Client: The target is a DUF5405 domain-containing protein from Enterococcus, with this sequence: MLNMRVLDYQITSDENSVSVNKARISEKNGKEVFSLVGHYPTLEMALRGVQKHYTLGEGTEIQTISDYRKALEKVHEAFQIELEEAE

The starting minibinder is: QKFTKKQYLLEFLDFMYIGDLISVDFLENLKKSGKDKKEAKKLMKKFLKEFKKLFDKYFKIFAKQSPKAAKKVIEMYKEFLEDFDDFEKLFKKQ

Backbone model:
């Protein structure tokens, strides 16, 4: 049973798929609320989904190639940190 | 010489990251070239060569792991080419 957190993304699995949800803090009650990003057949594809959503997804503030490059570097670093810790 | 689960994911993430960097570098250089057709053609040739090199590297690595892993490299290579077209359209409007 996969349960993994990268940046604001929660990555979980069931017997059929890997799901990615994005967390935000509700101003109403201070608790995390989740929006579905997508369902993927494998962990690898879910991680690709996180990368694309973080860099180009709805609600991003990416306006330049430089902004995209910085976002790409940030998500890549976050993946490496999480996988090192998940030993 | 098969990867552990962690090693496989790290290699896959590197593949994704480098592929997107090659695309971004190409778009940045293409924008800097202005309307110079000769320079743009040179950049496109370099871009395609770099993608082919990336694919060859990761296909070889993942084929040692399994046929399923090798198939994913093929699928990701196709996705990069498709995403590049959409990606180019997005930044042209800026």
């Amino acid at each position: 049973m996969l349960n993994m957190r990268v940046l604001d993304y929660q990555i979980t699995s069931d017997e059929n798929s890997v799901s990615v949800n994005k967390a935000r803090i509700s101003e109403k009650n201070g608790k995390e609320v989740f929006s579905l990003v997508g369902h993927y057949p494998t962990l690898e594809m879910a991680l690709r989904g996180v990368q694309k959503h973080y860099t180009l997804g709805e609600g991003t503030e990416i306006q330049t190639i430089s902004d995209y490059r910085k976002a790409l570097e940030k998500v890549h670093e976050a993946f490496q940190i999480e996988l090192e810790e998940a030993e | 010489q098969k990867f552990t689960k962690k090693q496989y994911l790290l290699e896959f993430l590197d593949f994704m990251y480098i592929g997107d960097l090659i695309s971004v570098d190409f778009l940045e250089n293409l924008k800097k070239s202005g309307k110079d057709k000769k320079e743009a053609k040179k950049l496109m040739k370099k871009f395609l060569k770099e993608f082919k090199k990336l694919f060859d590297k990761y296909f070889k690595i993942f084929a040692k792991q399994s046929p399923k892993a090798a198939k994913k490299v093929i699928e990701m290579y196709k996705e990069f080419l498709e995403d590049f077209d959409d990606f180019e359209k997005l930044f042209k409007k800026q």

Consultant: The structures and outcomes here all come from computed predictions of the interface, not from measurements.

Client: What does M76Q do in the binder's third helix?

Consultant: It ranks far worse. Met76 lies against the target's Met45 and Arg48, and with glutamine the model cannot place the binder reliably. A polar amide may be a poor replacement for that hydrophobic contact.

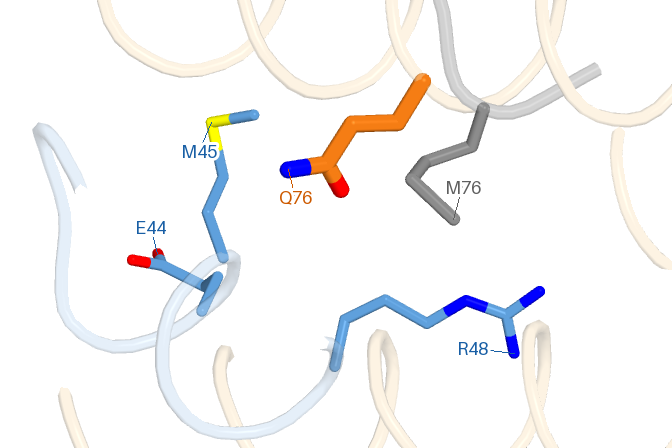
M76Q beside target Glu44, Met45 and Arg48, with the old side chain gray, the new one orange and target residues blue. Only one of the repeated predictions is pictured each time, with dashes for its possible hydrogen bonds; the description keeps to bonds found in a majority of the models.

Client: And D20F, in the first helix?

Consultant: Predicted binding is much weaker. Asp20 forms a salt bridge with target Arg48, hydrogen-bonds to Gln51 and touches Leu72. Phenylalanine can supply neither polar interaction, which may be why no convincing complex emerges.

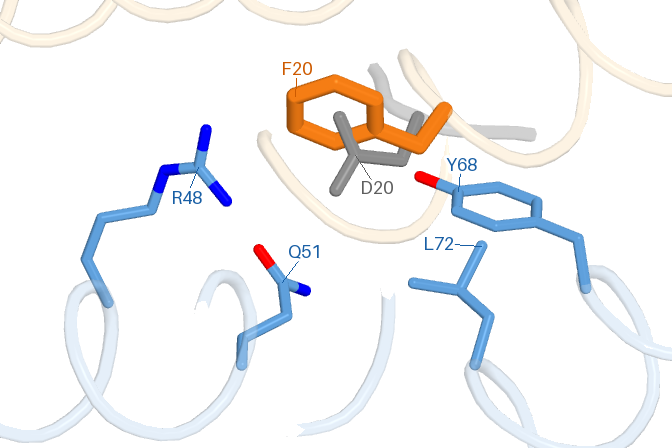
D20F with target Arg48, Gln51, Tyr68 and Leu72.

Client: What about K6I, near that helix's beginning?

Consultant: It comes out far behind in the prediction, with no dependable binding arrangement. Lys6 rests against target Glu84 and pairs with its charge, an attraction isoleucine cannot offer.

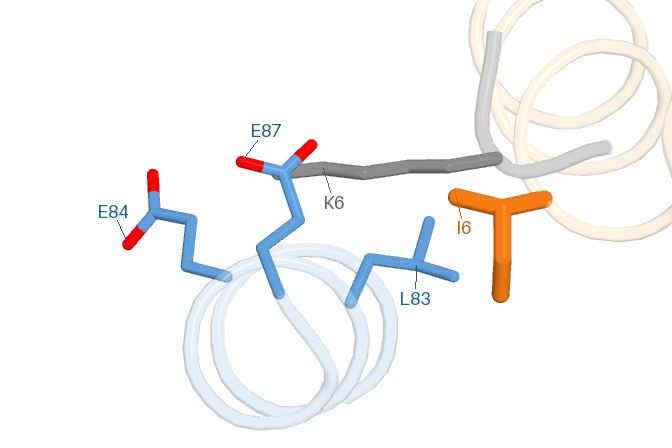
K6I near target Leu83, Glu84 and Glu87.

Client: How does Y17G fare?

Consultant: By the model, it is much less likely to bind. Tyr17 covers target Leu72, Glu73 and His76. Glycine removes the ring and can loosen a helix, and either effect could explain the variant's uncertain placement.

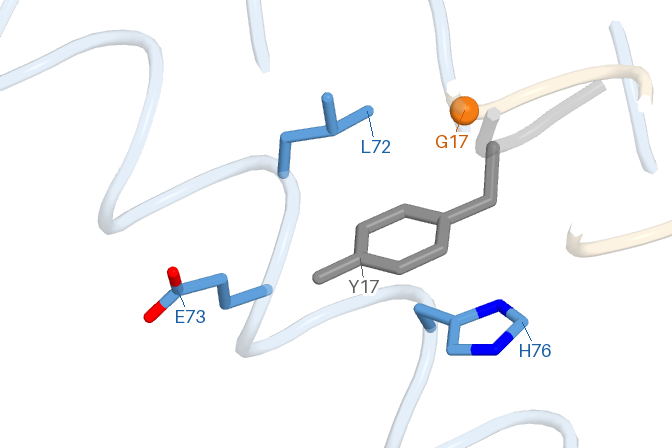
Y17G overlaid on the parent's pose, with target Leu72, Glu73 and His76.

Client: What happens with E28D?

Consultant: The ranking is about level, so the starting design remains the parent. Like glutamate, the shorter aspartate touches target Ile65 and forms a salt bridge with Arg69. New contacts from binder Val24 to target Ile65 and binder Gln94 to target Thr64 bring no clear advantage.

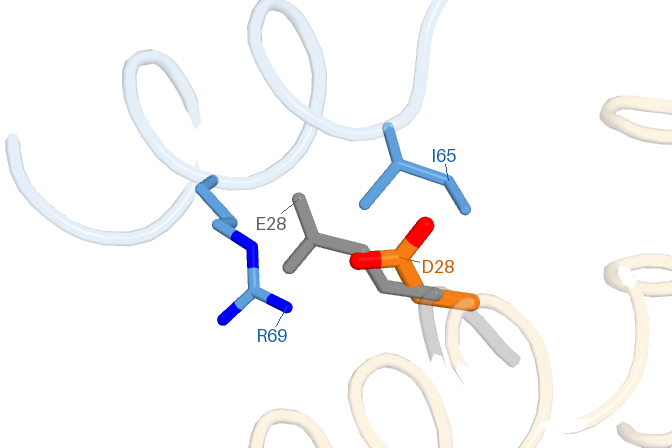
E28D beside target Ile65 and Arg69.

Client: And F12N together with V24R?

Consultant: The pair ranks far worse and has no trustworthy docked structure. In the parent, Phe12 meets target Glu44, while Val24 sits against target Tyr68 and Arg69. Losing the ring could hurt, as could bringing positive charge near Arg69, but this variant cannot separate the two.

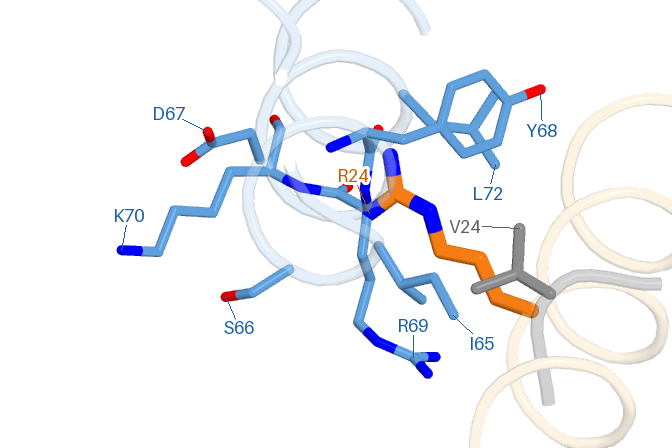
V24R overlaid on the parent's pose, with target Ile65, Tyr68, Arg69, Leu72 and their neighbours.

Client: What does D20W give?

Consultant: Much weaker predicted binding, with the binder's position unresolved. Like phenylalanine, tryptophan puts a bulky ring where aspartate engages target Arg48 and Gln51. Both results suggest a need for something small and acidic.

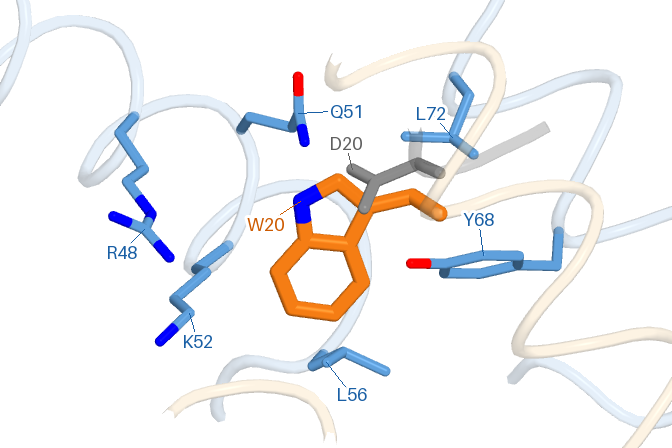
D20W among target Arg48, Gln51, Lys52, Leu56, Tyr68 and Leu72.

Client: How about V24Y on its own?

Consultant: It falls far behind in the prediction. Valine fits against target Tyr68 and Arg69, and tyrosine may be too large for that space, though there is no reliable structure to confirm a clash.

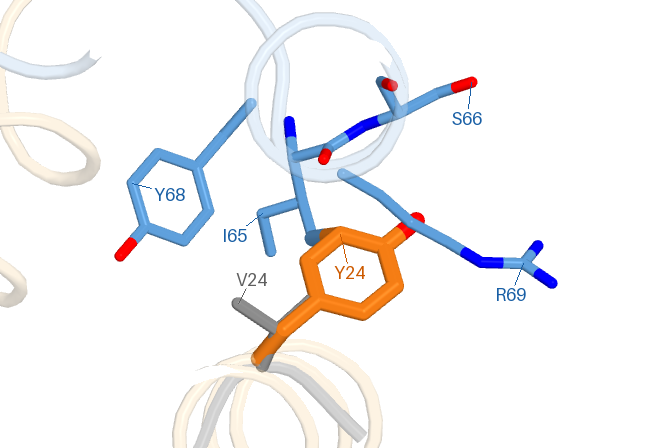
V24Y with target Ile65, Ser66, Tyr68 and Arg69.

Client: And L13R, also in the first helix?

Consultant: This variant is far less likely to bind, by the model, which finds no clear fit. Leu13 nestles against target Leu47 and Phe79, a hydrophobic patch where burying a charge is probably costly.

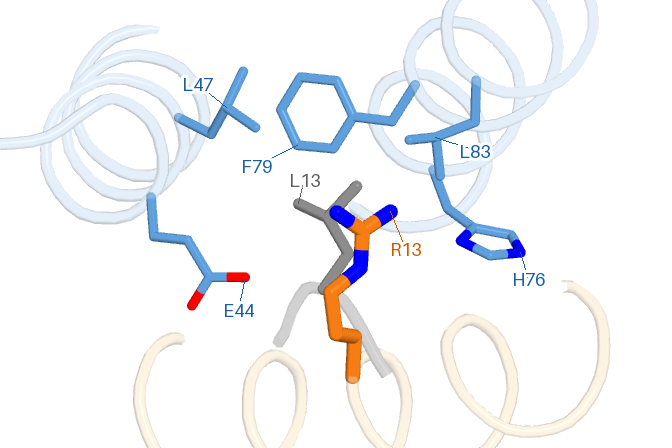
L13R among target Glu44, Leu47, His76, Phe79 and Leu83.

Client: What about L13S with F80Q?

Consultant: It ranks far worse, and its contacts are uncertain. Small, polar serine probably cannot replace leucine against target Leu47 and Phe79. Binder Phe80 only grazes target Arg48, but it might support the binder's fold, so either substitution could contribute.

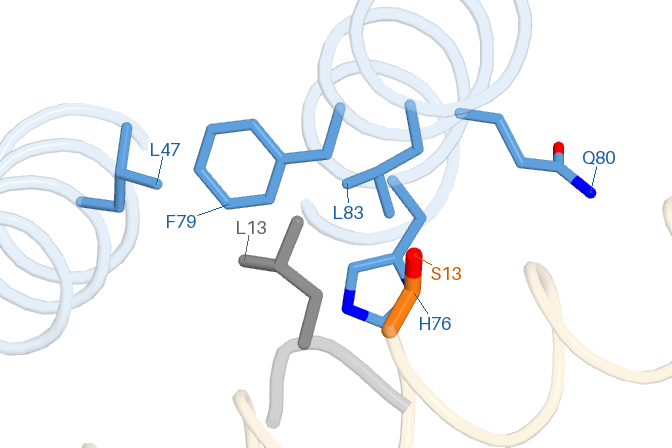
L13S with target Leu47, His76, Phe79, Gln80 and Leu83.

Client: And K6E with L13W?

Consultant: Predicted binding drops sharply, leaving no credible complex. Glutamate could repel target Glu84, which lysine attracts, and tryptophan could overfill the space beside target Leu47 and Phe79. Neither effect is isolated here.

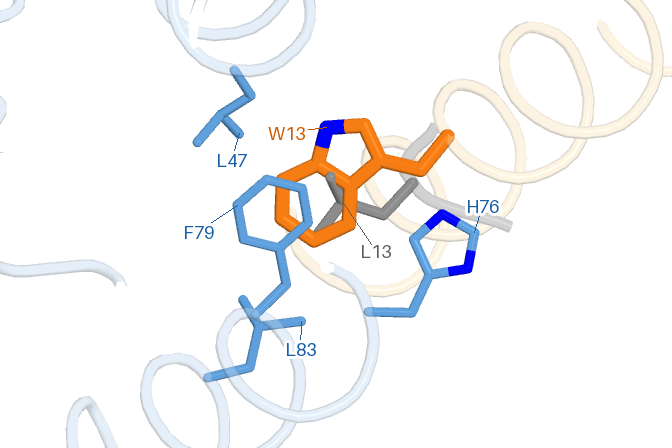
L13W beside target Leu47, His76, Phe79 and Leu83.

Client: How does Y17F fare?

Consultant: It ranks better and becomes the parent. Phenylalanine lacks tyrosine's hydroxyl but keeps the ring against target Leu72, Glu73 and His76, so the ring appears to be the useful part. Elsewhere, binder Met76 loses contact with target Met45. The contacts do not explain the gain.

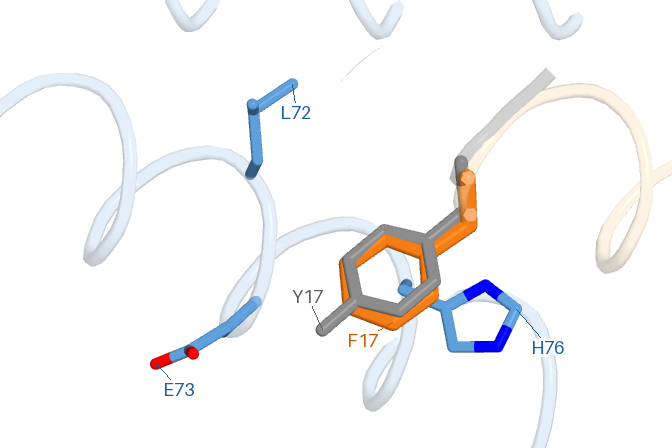
Y17F with target Leu72, Glu73 and His76.

Client: What do M16I and F80Q do to this parent?

Consultant: They put it far behind in the prediction, without a settled binding position. Met16 lies against target Arg48, which binder Phe80 just brushes. Branched isoleucine may lack methionine's reach, but F80Q is never tried alone, so the cause stays open.

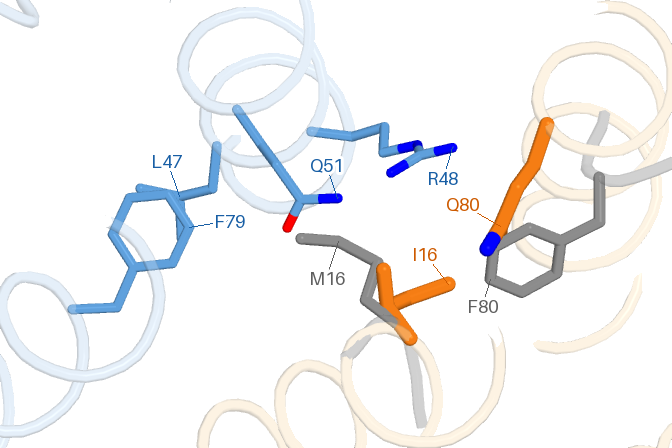
M16I and F80Q with target Leu47, Arg48, Gln51 and Phe79.

Client: And M16G alone?

Consultant: It ranks far worse, and the model cannot dock it convincingly. Glycine removes the side chain that meets target Arg48 and may also destabilize the first helix.

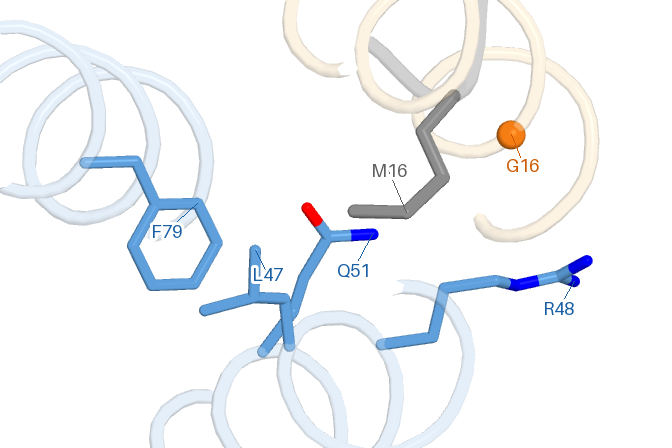
M16G near target Leu47, Arg48, Gln51 and Phe79.

Client: What about F87A, in the third helix?

Consultant: Predicted binding is essentially unchanged, and the parent stays. Phe87 rests on target Tyr68, whereas alanine only skims target Leu56. Binder Leu27 and Lys31 gain contact with target Ile65, perhaps compensating, while binder Asp14 loses its hydrogen bond to target His76. This ring seems dispensable.

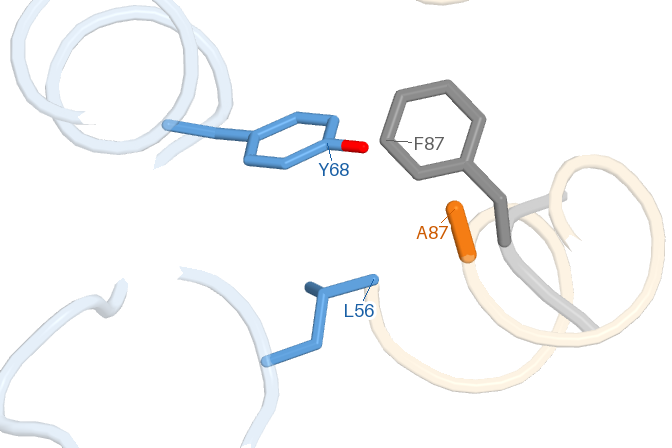
F87A beside target Leu56 and Tyr68.

Client: And D14S with F87L?

Consultant: This variant comes out ahead in the prediction, and both substitutions carry forward. Leu87 reaches target Leu56 as well as Tyr68, suggesting a good hydrophobic fit. Ser14 gives up aspartate's hydrogen bond to target His76 and makes no lasting contact, but binder Asp20 now bonds to that histidine.

Binder Val24 and Leu27 also pick up target Leu72 and Ile65, respectively. Meanwhile, binder Phe17 loses target Leu72 and Glu73, and binder Leu10 loses target Gln80. Neither substitution can take the credit alone.

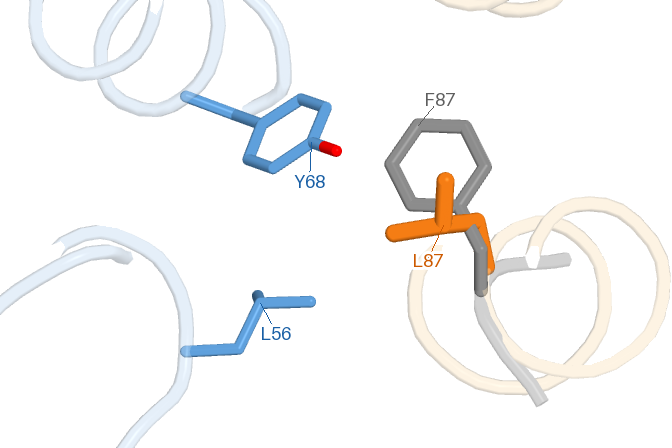
F87L beside target Leu56 and Tyr68.

Client: What happens with L13V and A63S?

Consultant: They rank about the same as the parent and are not kept. Val13 retains target Phe79 and Leu83 but trades Leu47 for His76, so a smaller hydrophobic residue seems tolerated. Position 63, in the binder's second helix, has no stable target contact either way. Among other shifts, binder Phe17 regains target Leu72 and Glu73, while binder Asp20 loses its bond to His76.

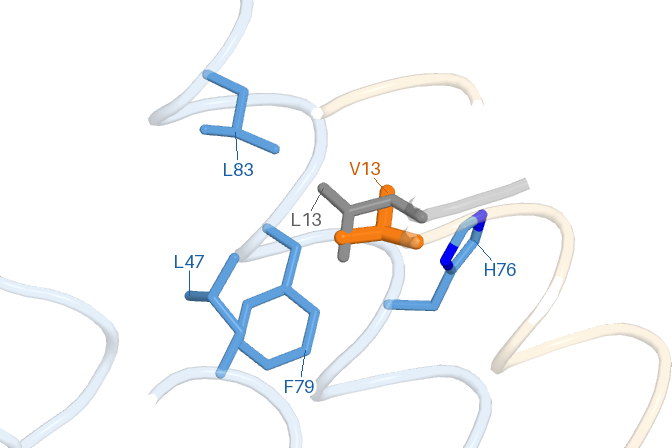
L13V with target Leu47, His76, Phe79 and Leu83.

Client: And L13I with F17Y?

Consultant: The prediction is roughly a tie, so the parent stands. Ile13 keeps target Phe79 and Leu83, loses Leu47 and adds His76 and Gln80. Tyr17 spans target Leu72, Glu73 and His76, where phenylalanine meets only His76. Isoleucine might offset the return to tyrosine, but their separate effects are unknown.

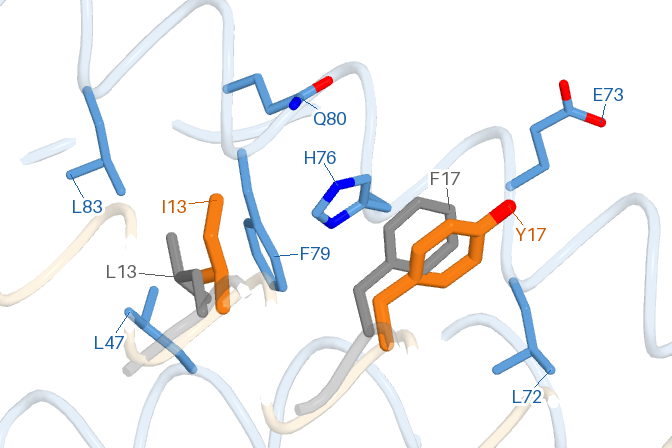
L13I and F17Y with target Leu47, Leu72, Glu73, His76, Phe79, Gln80 and Leu83.

Client: Which design ranks best overall?

Consultant: The one carrying D14S, Y17F and F87L, which ranks far better than the start and has a confidently predicted interface: QKFTKKQYLLEFLSFMFIGDLISVDFLENLKKSGKDKKEAKKLMKKFLKEFKKLFDKYFKIFAKQSPKAAKKVIEMYKEFLEDFDDLEKLFKKQ

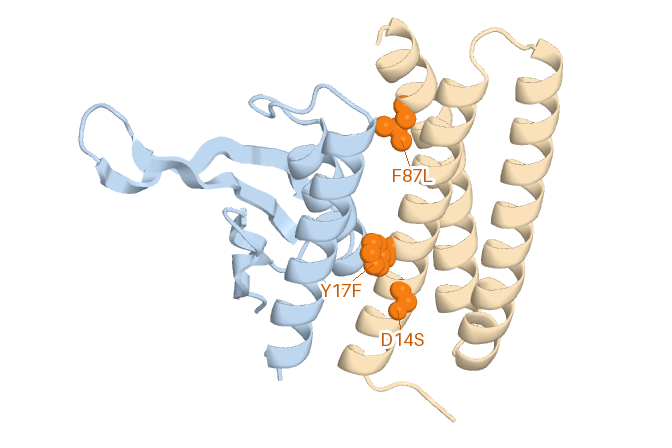
The final complex, with the target pale blue, the binder pale orange and the side chains changed by D14S, Y17F and F87L as orange spheres.

Client: What does this target want from a binder?

Consultant: Along the binder's first helix, the predictions favor leucine, valine or isoleucine at 13 against target Phe79 and Leu83, methionine at 16 against target Arg48, an aromatic ring at 17 against target His76, and compact valine at 24 beside target Tyr68. On the third helix, they favor methionine at 76 and accept leucine at 87 against target Leu56 and Tyr68.

They also favor complementary charges: binder Lys6 near target Glu84, binder Asp20 at target Arg48, and either acid at binder position 28 for target Arg69. Binder Asp25, Glu79 and Asp83 form further salt bridges, though no variant tests them.

The predictions argue against rings at 20 or 24, glycine at 16 or 17, arginine at 13, glutamine at 76 and removing the positive charge at 6.